# A minibinder for a bacterial cupin: strand edges, nonpolar patches and charges

How does a small protein hold on to a surface of strands and loops where nonpolar side chains lie among charged ones? It must cover the nonpolar groups while giving any polar group it buries a partner in place of water. That is the problem this bacterial cupin type-2 domain-containing protein poses for an 82-residue minibinder.

Target sequence: MPDDSANALRGGATPRPLGTPFNLSEVVVGLQRDGNACLFPNAPGPPVRIAGLTVGAPLMTRPAPHAGEMHPDGDELLFVVSGRVAVLLEEPGSHRALELRPGQALVVPRGVWHRVLPKEPSQLVHITPGPGGEHRPLPGAA

Starting binder: DEEIVAPQRSAESALNFLRVLFPDHAEAIERIFRRAAEEGRDARASEFARSAPAPPPPGEEVIERIERLPDGGYLLRLRLRQ

Folding the sequences together gives this model.
């Protein structure tokens, strides 16, 4: 039965049972190009990147520990569940800042450097293309 | 702390950018730009963004410098801390 393969580790992901509810703030979901899903723990360290989409919903009280990020493999969808965030977009010629409130979404275009700044404790869903991706280091970071 | 450097094509674009970043400080932001306009064309960014004792938003993010560019745009330099 296909159900047995749904619990298998895919693409190097940490095994987790599929078909069991989970808190999206605690994991990152990898949606592979073939449509199969894998789950990764939401742990400190480099972001999970796969040939496909990663989905997470972290609780943010501070900006992520980088000075910006860019996704070369496609557009990214951001969606605010709670709180309020500012999204800075480094568009050519004139950078933009956009406020997102609960229920609002933003498609960040492929290749555009951006940064998400919570203005209060916020939960933000991201649907992020991979496997590429770049971060700028914070000033003064080793 | 970290620096954001954000070019802007106009004063309106710069004001909108800053209002999103500093939603509780809209009046102070408008005062900074109004003062710069009243002081004229010779105000370079360092003169334009001369510090006032109180107006950077308290506590978290600060406007470090607003530079007026020769083409009529602006370069915003901000420092962010959490």
């Amino acid at each position: 039965m296909p159900d047995d393969s749904a619990n298998a580790l895919r693409g190097g992901a940490t095994p987790r049972p599929l078909g069991t509810p989970f808190n999206l703030s605690e994991v990152v979901v990898g949606l592979q190009r073939d449509g199969n899903a894998c789950l990764f723990p939401n742990a400190p360290g480099p972001p999970v990147r796969i040939a496909g989409l990663t989905v997470g919903a972290p609780l943010m009280t501070r900006p992520a520990p980088h000075a910006g990020e860019m996704h070369p493999d496609g557009d990214e969808l951001l969606f605010v569940v709670s709180g309020r965030v500012a999204v800075l977009l480094e568009e050519p010629g004139s950078h933009r800042a956009l406020e997102l409130r609960p229920g609002q979404a933003l498609v960040v275009p492929r290749g555009v450097w951006h940064r998400v700044l919570p203005k209060e404790p916020s939960q933000l869903v991201h649907i992020t293309p991979g496997p590429g991706g770049e971060h700028r280091p914070l000033p003064g970071a080793a | 702390d970290e620096e954001i450097v954000a070019p802007q094509r106009s004063a309106e674009s710069a004001l909108n950018f800053l209002r999103v970043l500093f939603p509780d400080h809209a009046e102070a932001i408008e005062r900074i730009f109004r003062r710069a306009a009243e002081e004229g064309r010779d105000a370079r960014a360092s003169e334009f963004a001369r510090s006032a004792p109180a107006p950077p938003p308290p506590g978290e993010e600060v406007i470090e410098r607003i530079e007026r560019l020769p083409d009529g745009g602006y370069l915003l330099r901000l420092r962010l801390r959490q």

Every structure and binding outcome here comes from computation, with nothing measured. Each mutant is compared with its parent, the best design up to that point. Residues belong to the binder unless marked as the target's.

## The first strand and its surroundings

Problem: How does Glu3→Arg alter the way the binder recognises the target?

Solution: Predicted recognition worsens sharply, and the mutant cannot be placed with confidence. Glu3, in the first strand, has no steady target contact to lose, so the contacts do not explain the result. The parent stays.

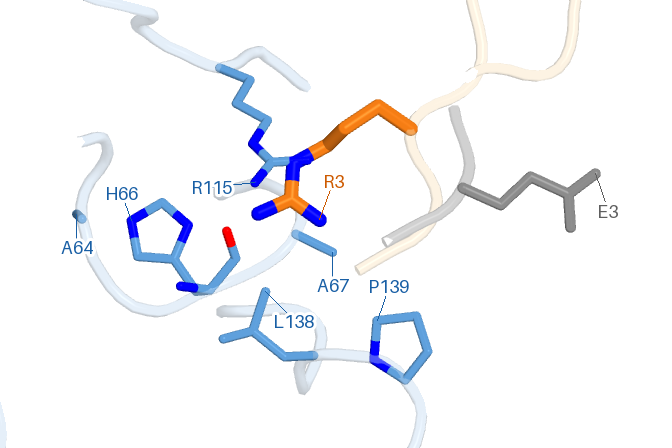
Glu3→Arg overlaid on the parent's pose near target Arg115 and Leu138, with the old side chain gray, the new one orange and target residues blue. The close-ups each come from a single predicted structure, whose polar contacts are dashed; a bond that most other predictions lack is treated as absent in the text.

Problem: Imagine a binder differing from the parent only by Pro7→Leu. How would its affinity compare?

Solution: Predicted affinity is lower, so Pro7 stays. Leucine keeps this strand position's backbone hydrogen bond with target His95 but packs against target Gly93 instead of the histidine. Arg9 and Ser13 also lose hydrogen bonds to target Ser94, suggesting that proline's rigid ring helps align the segment.

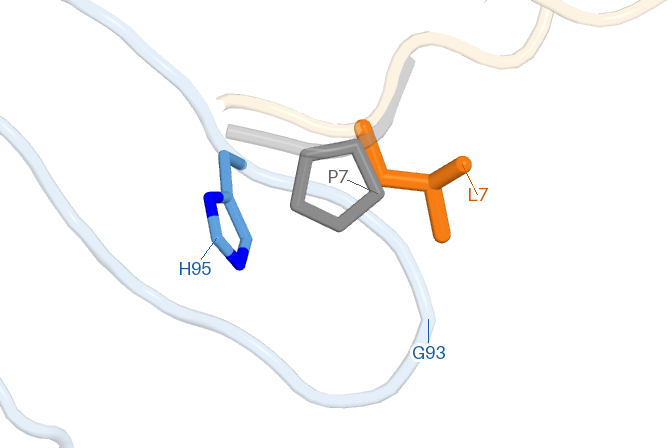
Pro7→Leu beside target Gly93 and His95.

Problem: What is the binding outcome of Gln8→Leu?

Solution: A large predicted reduction, with no reliable pose, so Gln8 stays. From the first strand, its amide hydrogen-bonds to target Ser94 and the backbone of target His95. Leucine's side chain can make neither bond, which probably contributes.

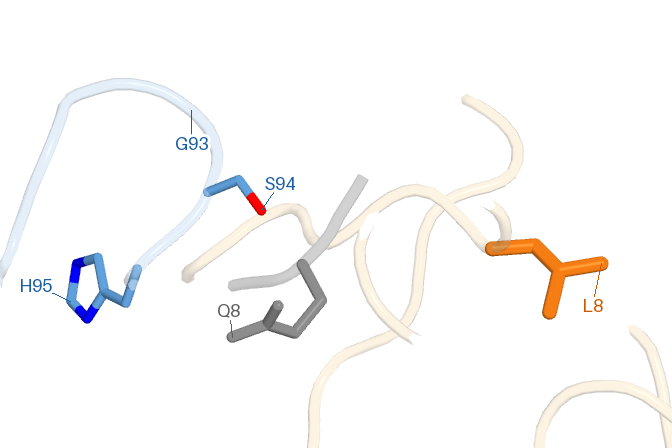
Gln8→Leu on the parent's pose, with target Ser94 and His95.

Problem: If you tried Ile4→Val, Arg9→Asn, Phe17→Leu and Leu80→Ile together, what would you anticipate?

Solution: A steep predicted decline, with no dependable placement, and all four are dropped. In the parent, strand residues Ile4 and Leu80 rest on target Leu88 and Leu117 respectively, loop residue Arg9 hydrogen-bonds to target Pro92 and Ser94, and helix residue Phe17 covers target Leu88, His95, Arg96 and Ala97. Smaller or reshaped side chains may loosen this fit, but none can be singled out.

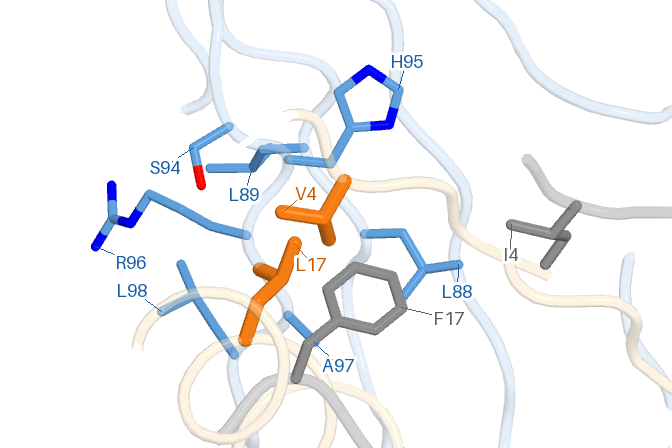
Phe17→Leu and Ile4→Val on the parent's pose, near target Leu88, His95 and Ala97.

## The loop after the helix and the first strand

Problem: Would Pro23→Asp be worth keeping for binding?

Solution: Yes, predicted binding improves, and this mutant becomes the parent. Proline, in the loop after the first helix, only grazes target Arg84 and Lys119, whereas aspartate forms salt bridges with both. These apparently outweigh the nearby negative charge of target Glu99 and the packing lost between Leu21 and target Leu88, and between Glu2 and target Leu138.

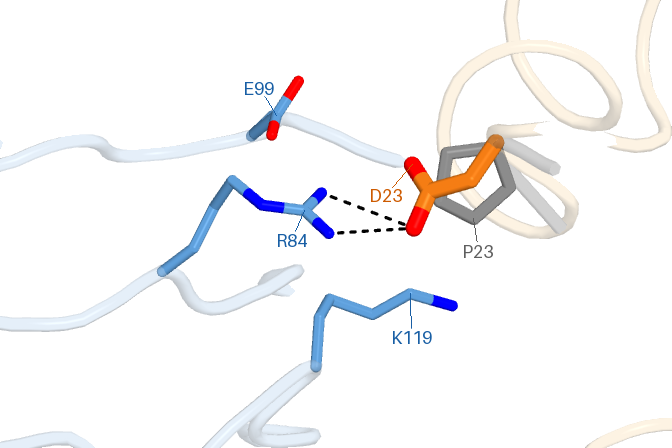
Pro23→Asp among target Arg84, Glu99 and Lys119.

Problem: Where does the Glu2→Met mutant stand relative to the parent?

Solution: About level in predicted binding, so it is not adopted. At the start of the strand, Glu2 forms a salt bridge with target Arg115 and touches target Pro139. Methionine instead lies against target Arg115 and Leu138, while Glu3 gains a backbone hydrogen bond to that arginine. The exchange seems roughly even.

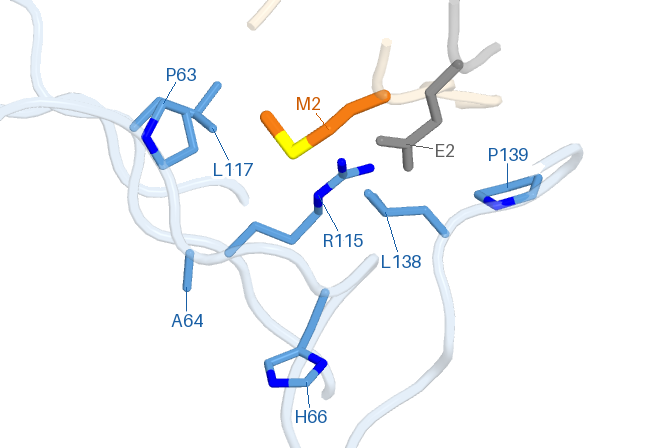
Glu2→Met near target Arg115, Leu138 and Pro139.

Problem: How does Gln8→His alter recognition of the target?

Solution: Predicted recognition worsens, and Gln8 stays. Histidine keeps the hydrogen bond to the backbone of target His95 and adds packing there. Leu21 regains target Leu88, while Arg9 loses its packing against target Ser94. These contacts do not clearly explain the decline, though glutamine's flexible, polar shape may fit better than either this ring or leucine.

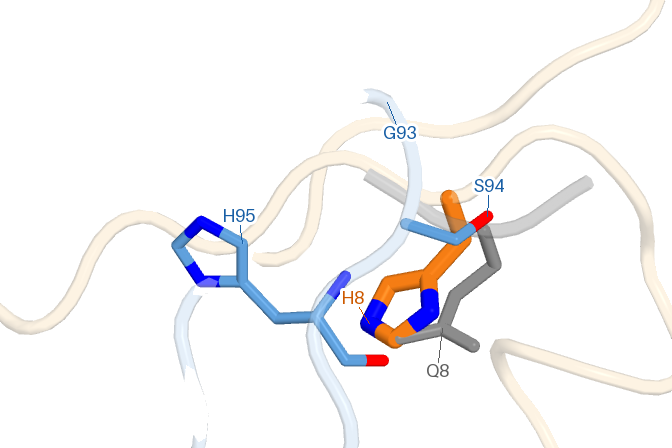
Gln8→His beside target Ser94 and His95.

Problem: Suppose the only difference were Glu2→Asp. How would affinity compare?

Solution: Predicted affinity is roughly unchanged, and the parent stays. The shorter acid still pairs with target Arg115 and touches target Leu138 rather than Pro139, while Val20 gains a backbone hydrogen bond to target Lys119. With methionine also tolerated, position 2 appears to accept either charge pairing or nonpolar packing.

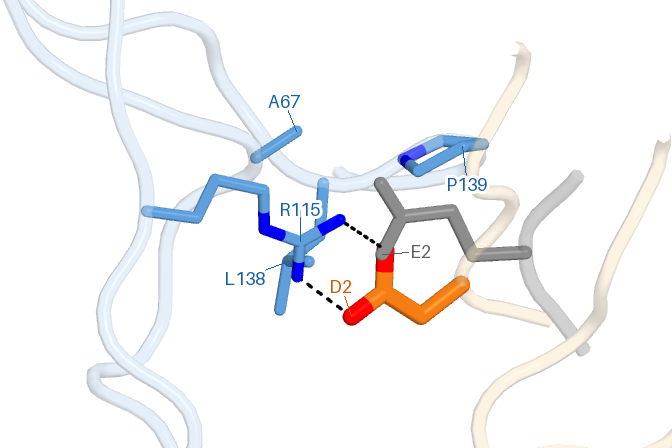
Glu2→Asp near target Arg115 and Leu138.

## The helix face and the strand

Problem: What does Phe17→Met do to binding?

Solution: It brings a large predicted reduction and no trustworthy pose, so Phe17 stays. The aromatic ring reaches from the helix across target Leu88, His95, Arg96 and Ala97. Methionine is also nonpolar, but its narrow, flexible chain probably cannot replace that broad, flat surface.

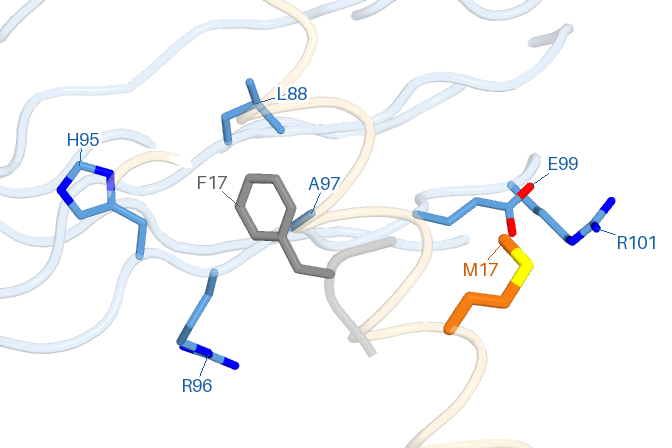
Phe17→Met on the parent's pose, facing target Leu88, His95, Arg96 and Ala97.

Problem: What would you expect from Val5→Gly?

Solution: Predicted binding declines greatly, the placement becomes uncertain, and Val5 stays. Valine only brushes target His95, so lost contact explains little. Its branched side chain favors strand geometry, and flexible glycine may destabilise the strand that presents the neighboring residues.

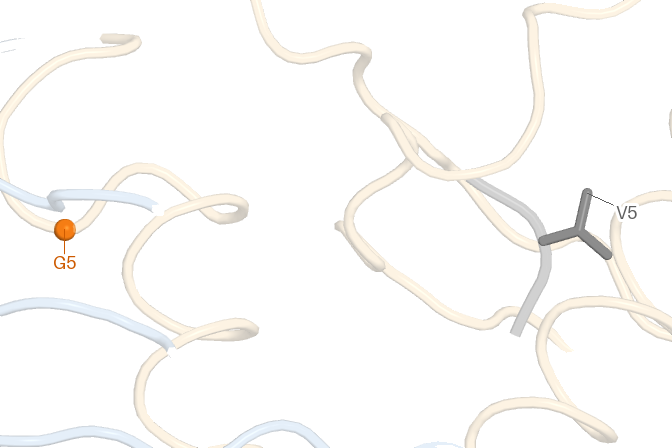
Val5→Gly on the parent's pose, with no target residue close enough to draw.

Problem: Would Ile4→Leu, Ala6→Lys, Phe17→Glu and Glu61→Asn be worth adopting together?

Solution: No, predicted binding falls heavily, with no convincing pose. In the parent, Ile4 meets target Leu88, Ala6 meets target His95, and loop residue Glu61 pairs with target Lys119. The mutant removes that pairing's negative charge and puts an acid in place of Phe17's packing ring. Either could hurt, but the four effects cannot be separated.

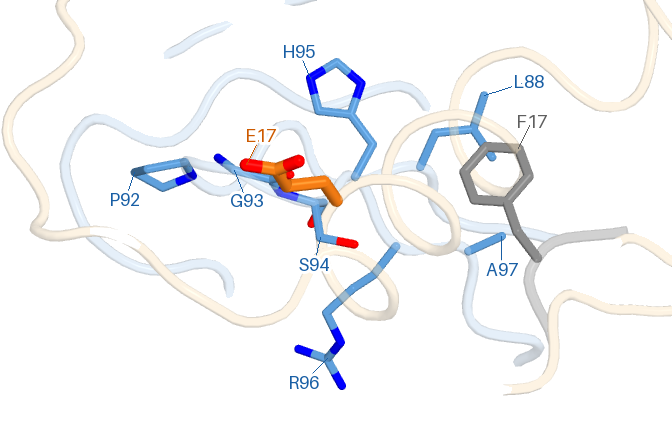
Phe17→Glu on the parent's pose, near target Leu88, His95 and Ala97.

Problem: Where does a mutant with Ser13→Pro, Leu21→Ala, Asp23→Thr and Glu61→Asp stand?

Solution: Far behind the parent in the prediction, and too uncertain to place, so it is dropped. Threonine cannot form Asp23's salt bridges, and a shorter acid at 61 may not reach target Lys119. In the helix, Ser13 grazes target Ser94 and Leu21 bonds through its backbone to target Lys119; proline could distort this segment. No single cause is isolated.

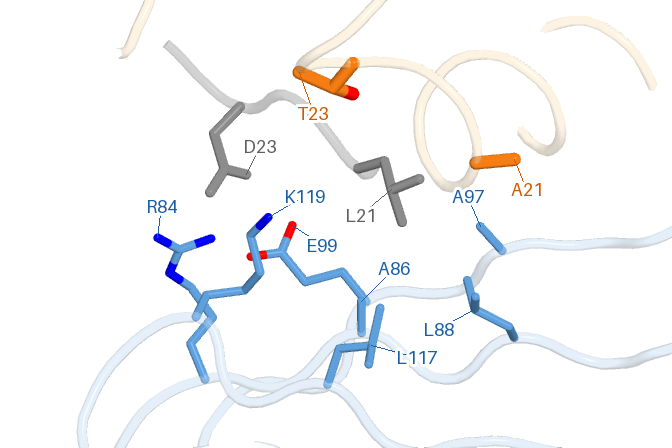
Asp23→Thr and Leu21→Ala on the parent's pose, near target Arg84, Leu88 and Lys119.

Problem: How does Ile4→Glu change recognition?

Solution: Predicted recognition is much worse, with no settled pose, and Ile4 stays. Isoleucine packs against target Leu88. Glutamate would bring a charge to this nonpolar contact, probably shedding water without gaining a partner.

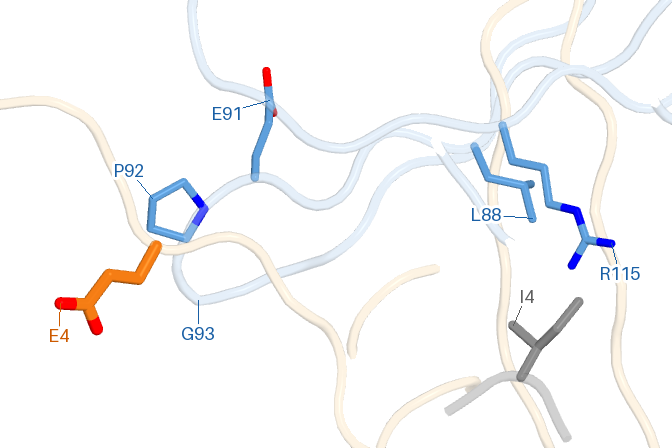
Ile4→Glu on the parent's pose, near target Leu88 and Glu91.

## Across the strand, helix and loops

Problem: Imagine the parent with Glu2→Met, Ser13→Asp, Glu47→Asp and Pro58→Phe. How would affinity compare?

Solution: Predicted affinity is higher, and all four pass into the new parent. Met2 trades the salt bridge for packing against target Pro63, Arg115 and Leu117. Asp13 hydrogen-bonds to and packs against target Ser94, which serine only grazed. Loop positions 47 and 58 have no steady target contact before or after.

Glu3 and Val20 gain backbone hydrogen bonds to target Arg115 and Lys119 respectively, while Arg9 loses its bond to target Pro92 and its packing on target Ser94. Asp13 is a plausible contributor, but Glu2→Met alone was neutral and the others are untested singly, so credit belongs to the combination.

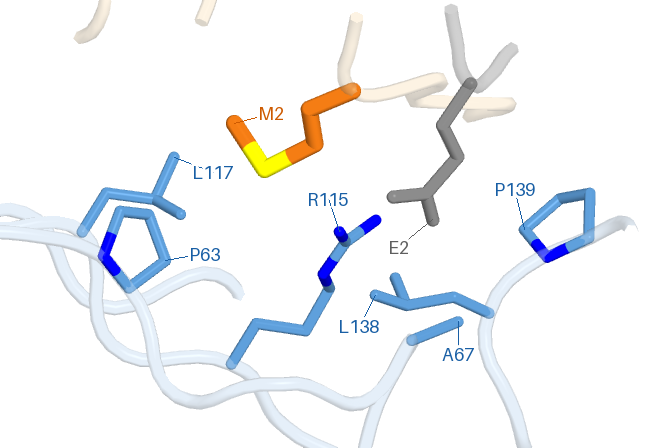
Glu2→Met near target Pro63, Arg115 and Leu117.

Problem: What is the outcome of combining Glu3→Leu, Ala6→Lys, Val20→Met and Asp23→Ala?

Solution: A large predicted reduction without a credible pose, so the parent stays. Alanine removes Asp23's salt bridges. Longer side chains may crowd Ala6's contact with target His95 and the helix contact of Val20 with target Ala97, Leu98 and Glu99. Glu3 bonds through its backbone, which leucine could in principle also do. The blame cannot be divided.

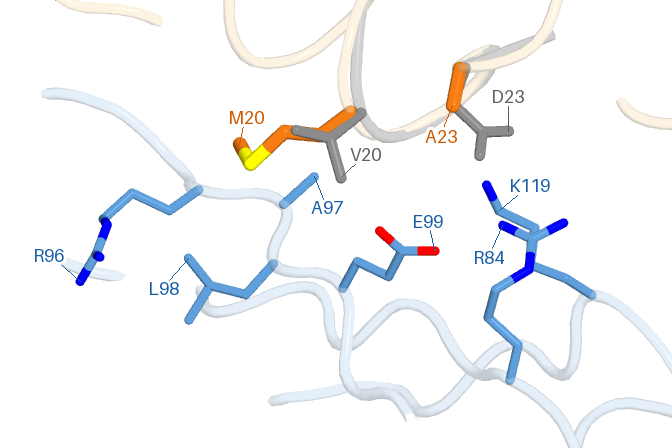
Val20→Met and Asp23→Ala on the parent's pose, near target Arg84, Ala97 and Lys119.

Problem: If you tried Pro7→Met, Gln8→Glu, Asp13→Pro and Asp23→Ser, what would you anticipate?

Solution: A severe predicted decline, with no reliable placement, and none is kept. The set removes Pro7's ring from target His95, Gln8's hydrogen-bond donor, Asp13's polar group beside target Ser94 and Asp23's charge. Any of these losses could contribute.

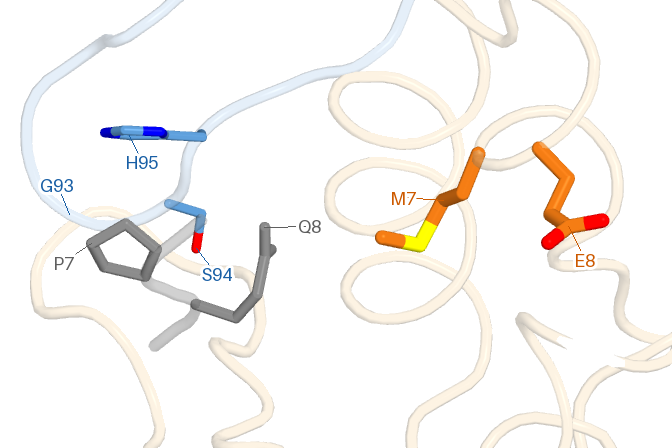
Pro7→Met and Gln8→Glu on the parent's pose, beside target Ser94 and His95.

Problem: Would Phe17→Gly be worth keeping?

Solution: No, predicted binding drops greatly and the pose is uncertain. Glycine leaves no side chain to cover target Leu88, His95, Arg96 and Ala97, and it may weaken the helix too. As with methionine, losing the ring is the likely problem.

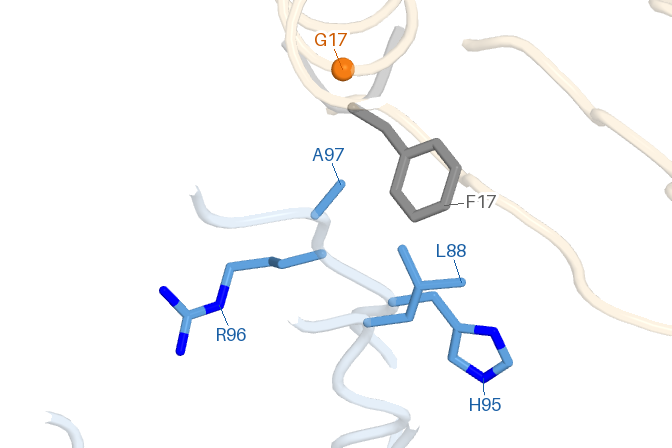
Phe17→Gly facing target Leu88, His95, Arg96 and Ala97.

## What this target wants from a binder

The best design carries Glu2→Met, Ser13→Asp, Pro23→Asp, Glu47→Asp and Pro58→Phe. Its modelled interface is confident, and its predicted binding is far better than the starting binder's.

Final binder: DMEIVAPQRSAEDALNFLRVLFDDHAEAIERIFRRAAEEGRDARASDFARSAPAPPPFGEEVIERIERLPDGGYLLRLRLRQ

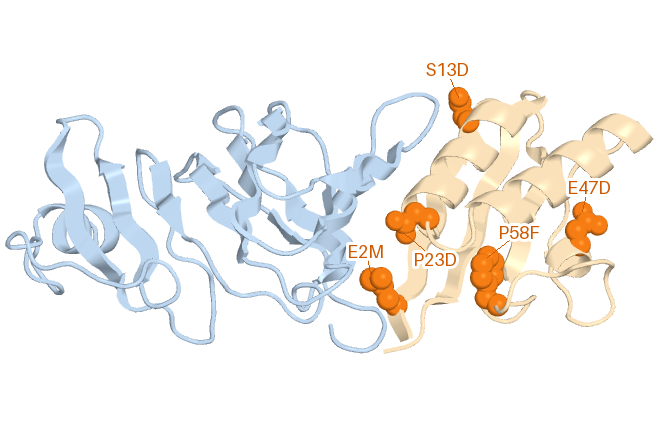
The whole final complex, with the target pale blue, the binder pale orange and side chains that differ from the start as orange spheres.

The predictions favor a nonpolar center, with the Phe17 ring and Ile4 against target Leu88, and Val20 beside target Ala97. Along the strand they favor keeping Val5, Ala6, rigid Pro7 and polar Gln8, the last two hydrogen-bonding to the backbone of target His95. They also favor an acid at 23, between target Arg84 and Lys119. Asp13 suits target Ser94 in the model, though its separate benefit is unknown, and position 2 accepts methionine or either acid.

The predictions argue against arginine at 3, an acid at 4, glycine at 5, leucine at 7, leucine or histidine at 8, and giving up the aromatic ring at 17.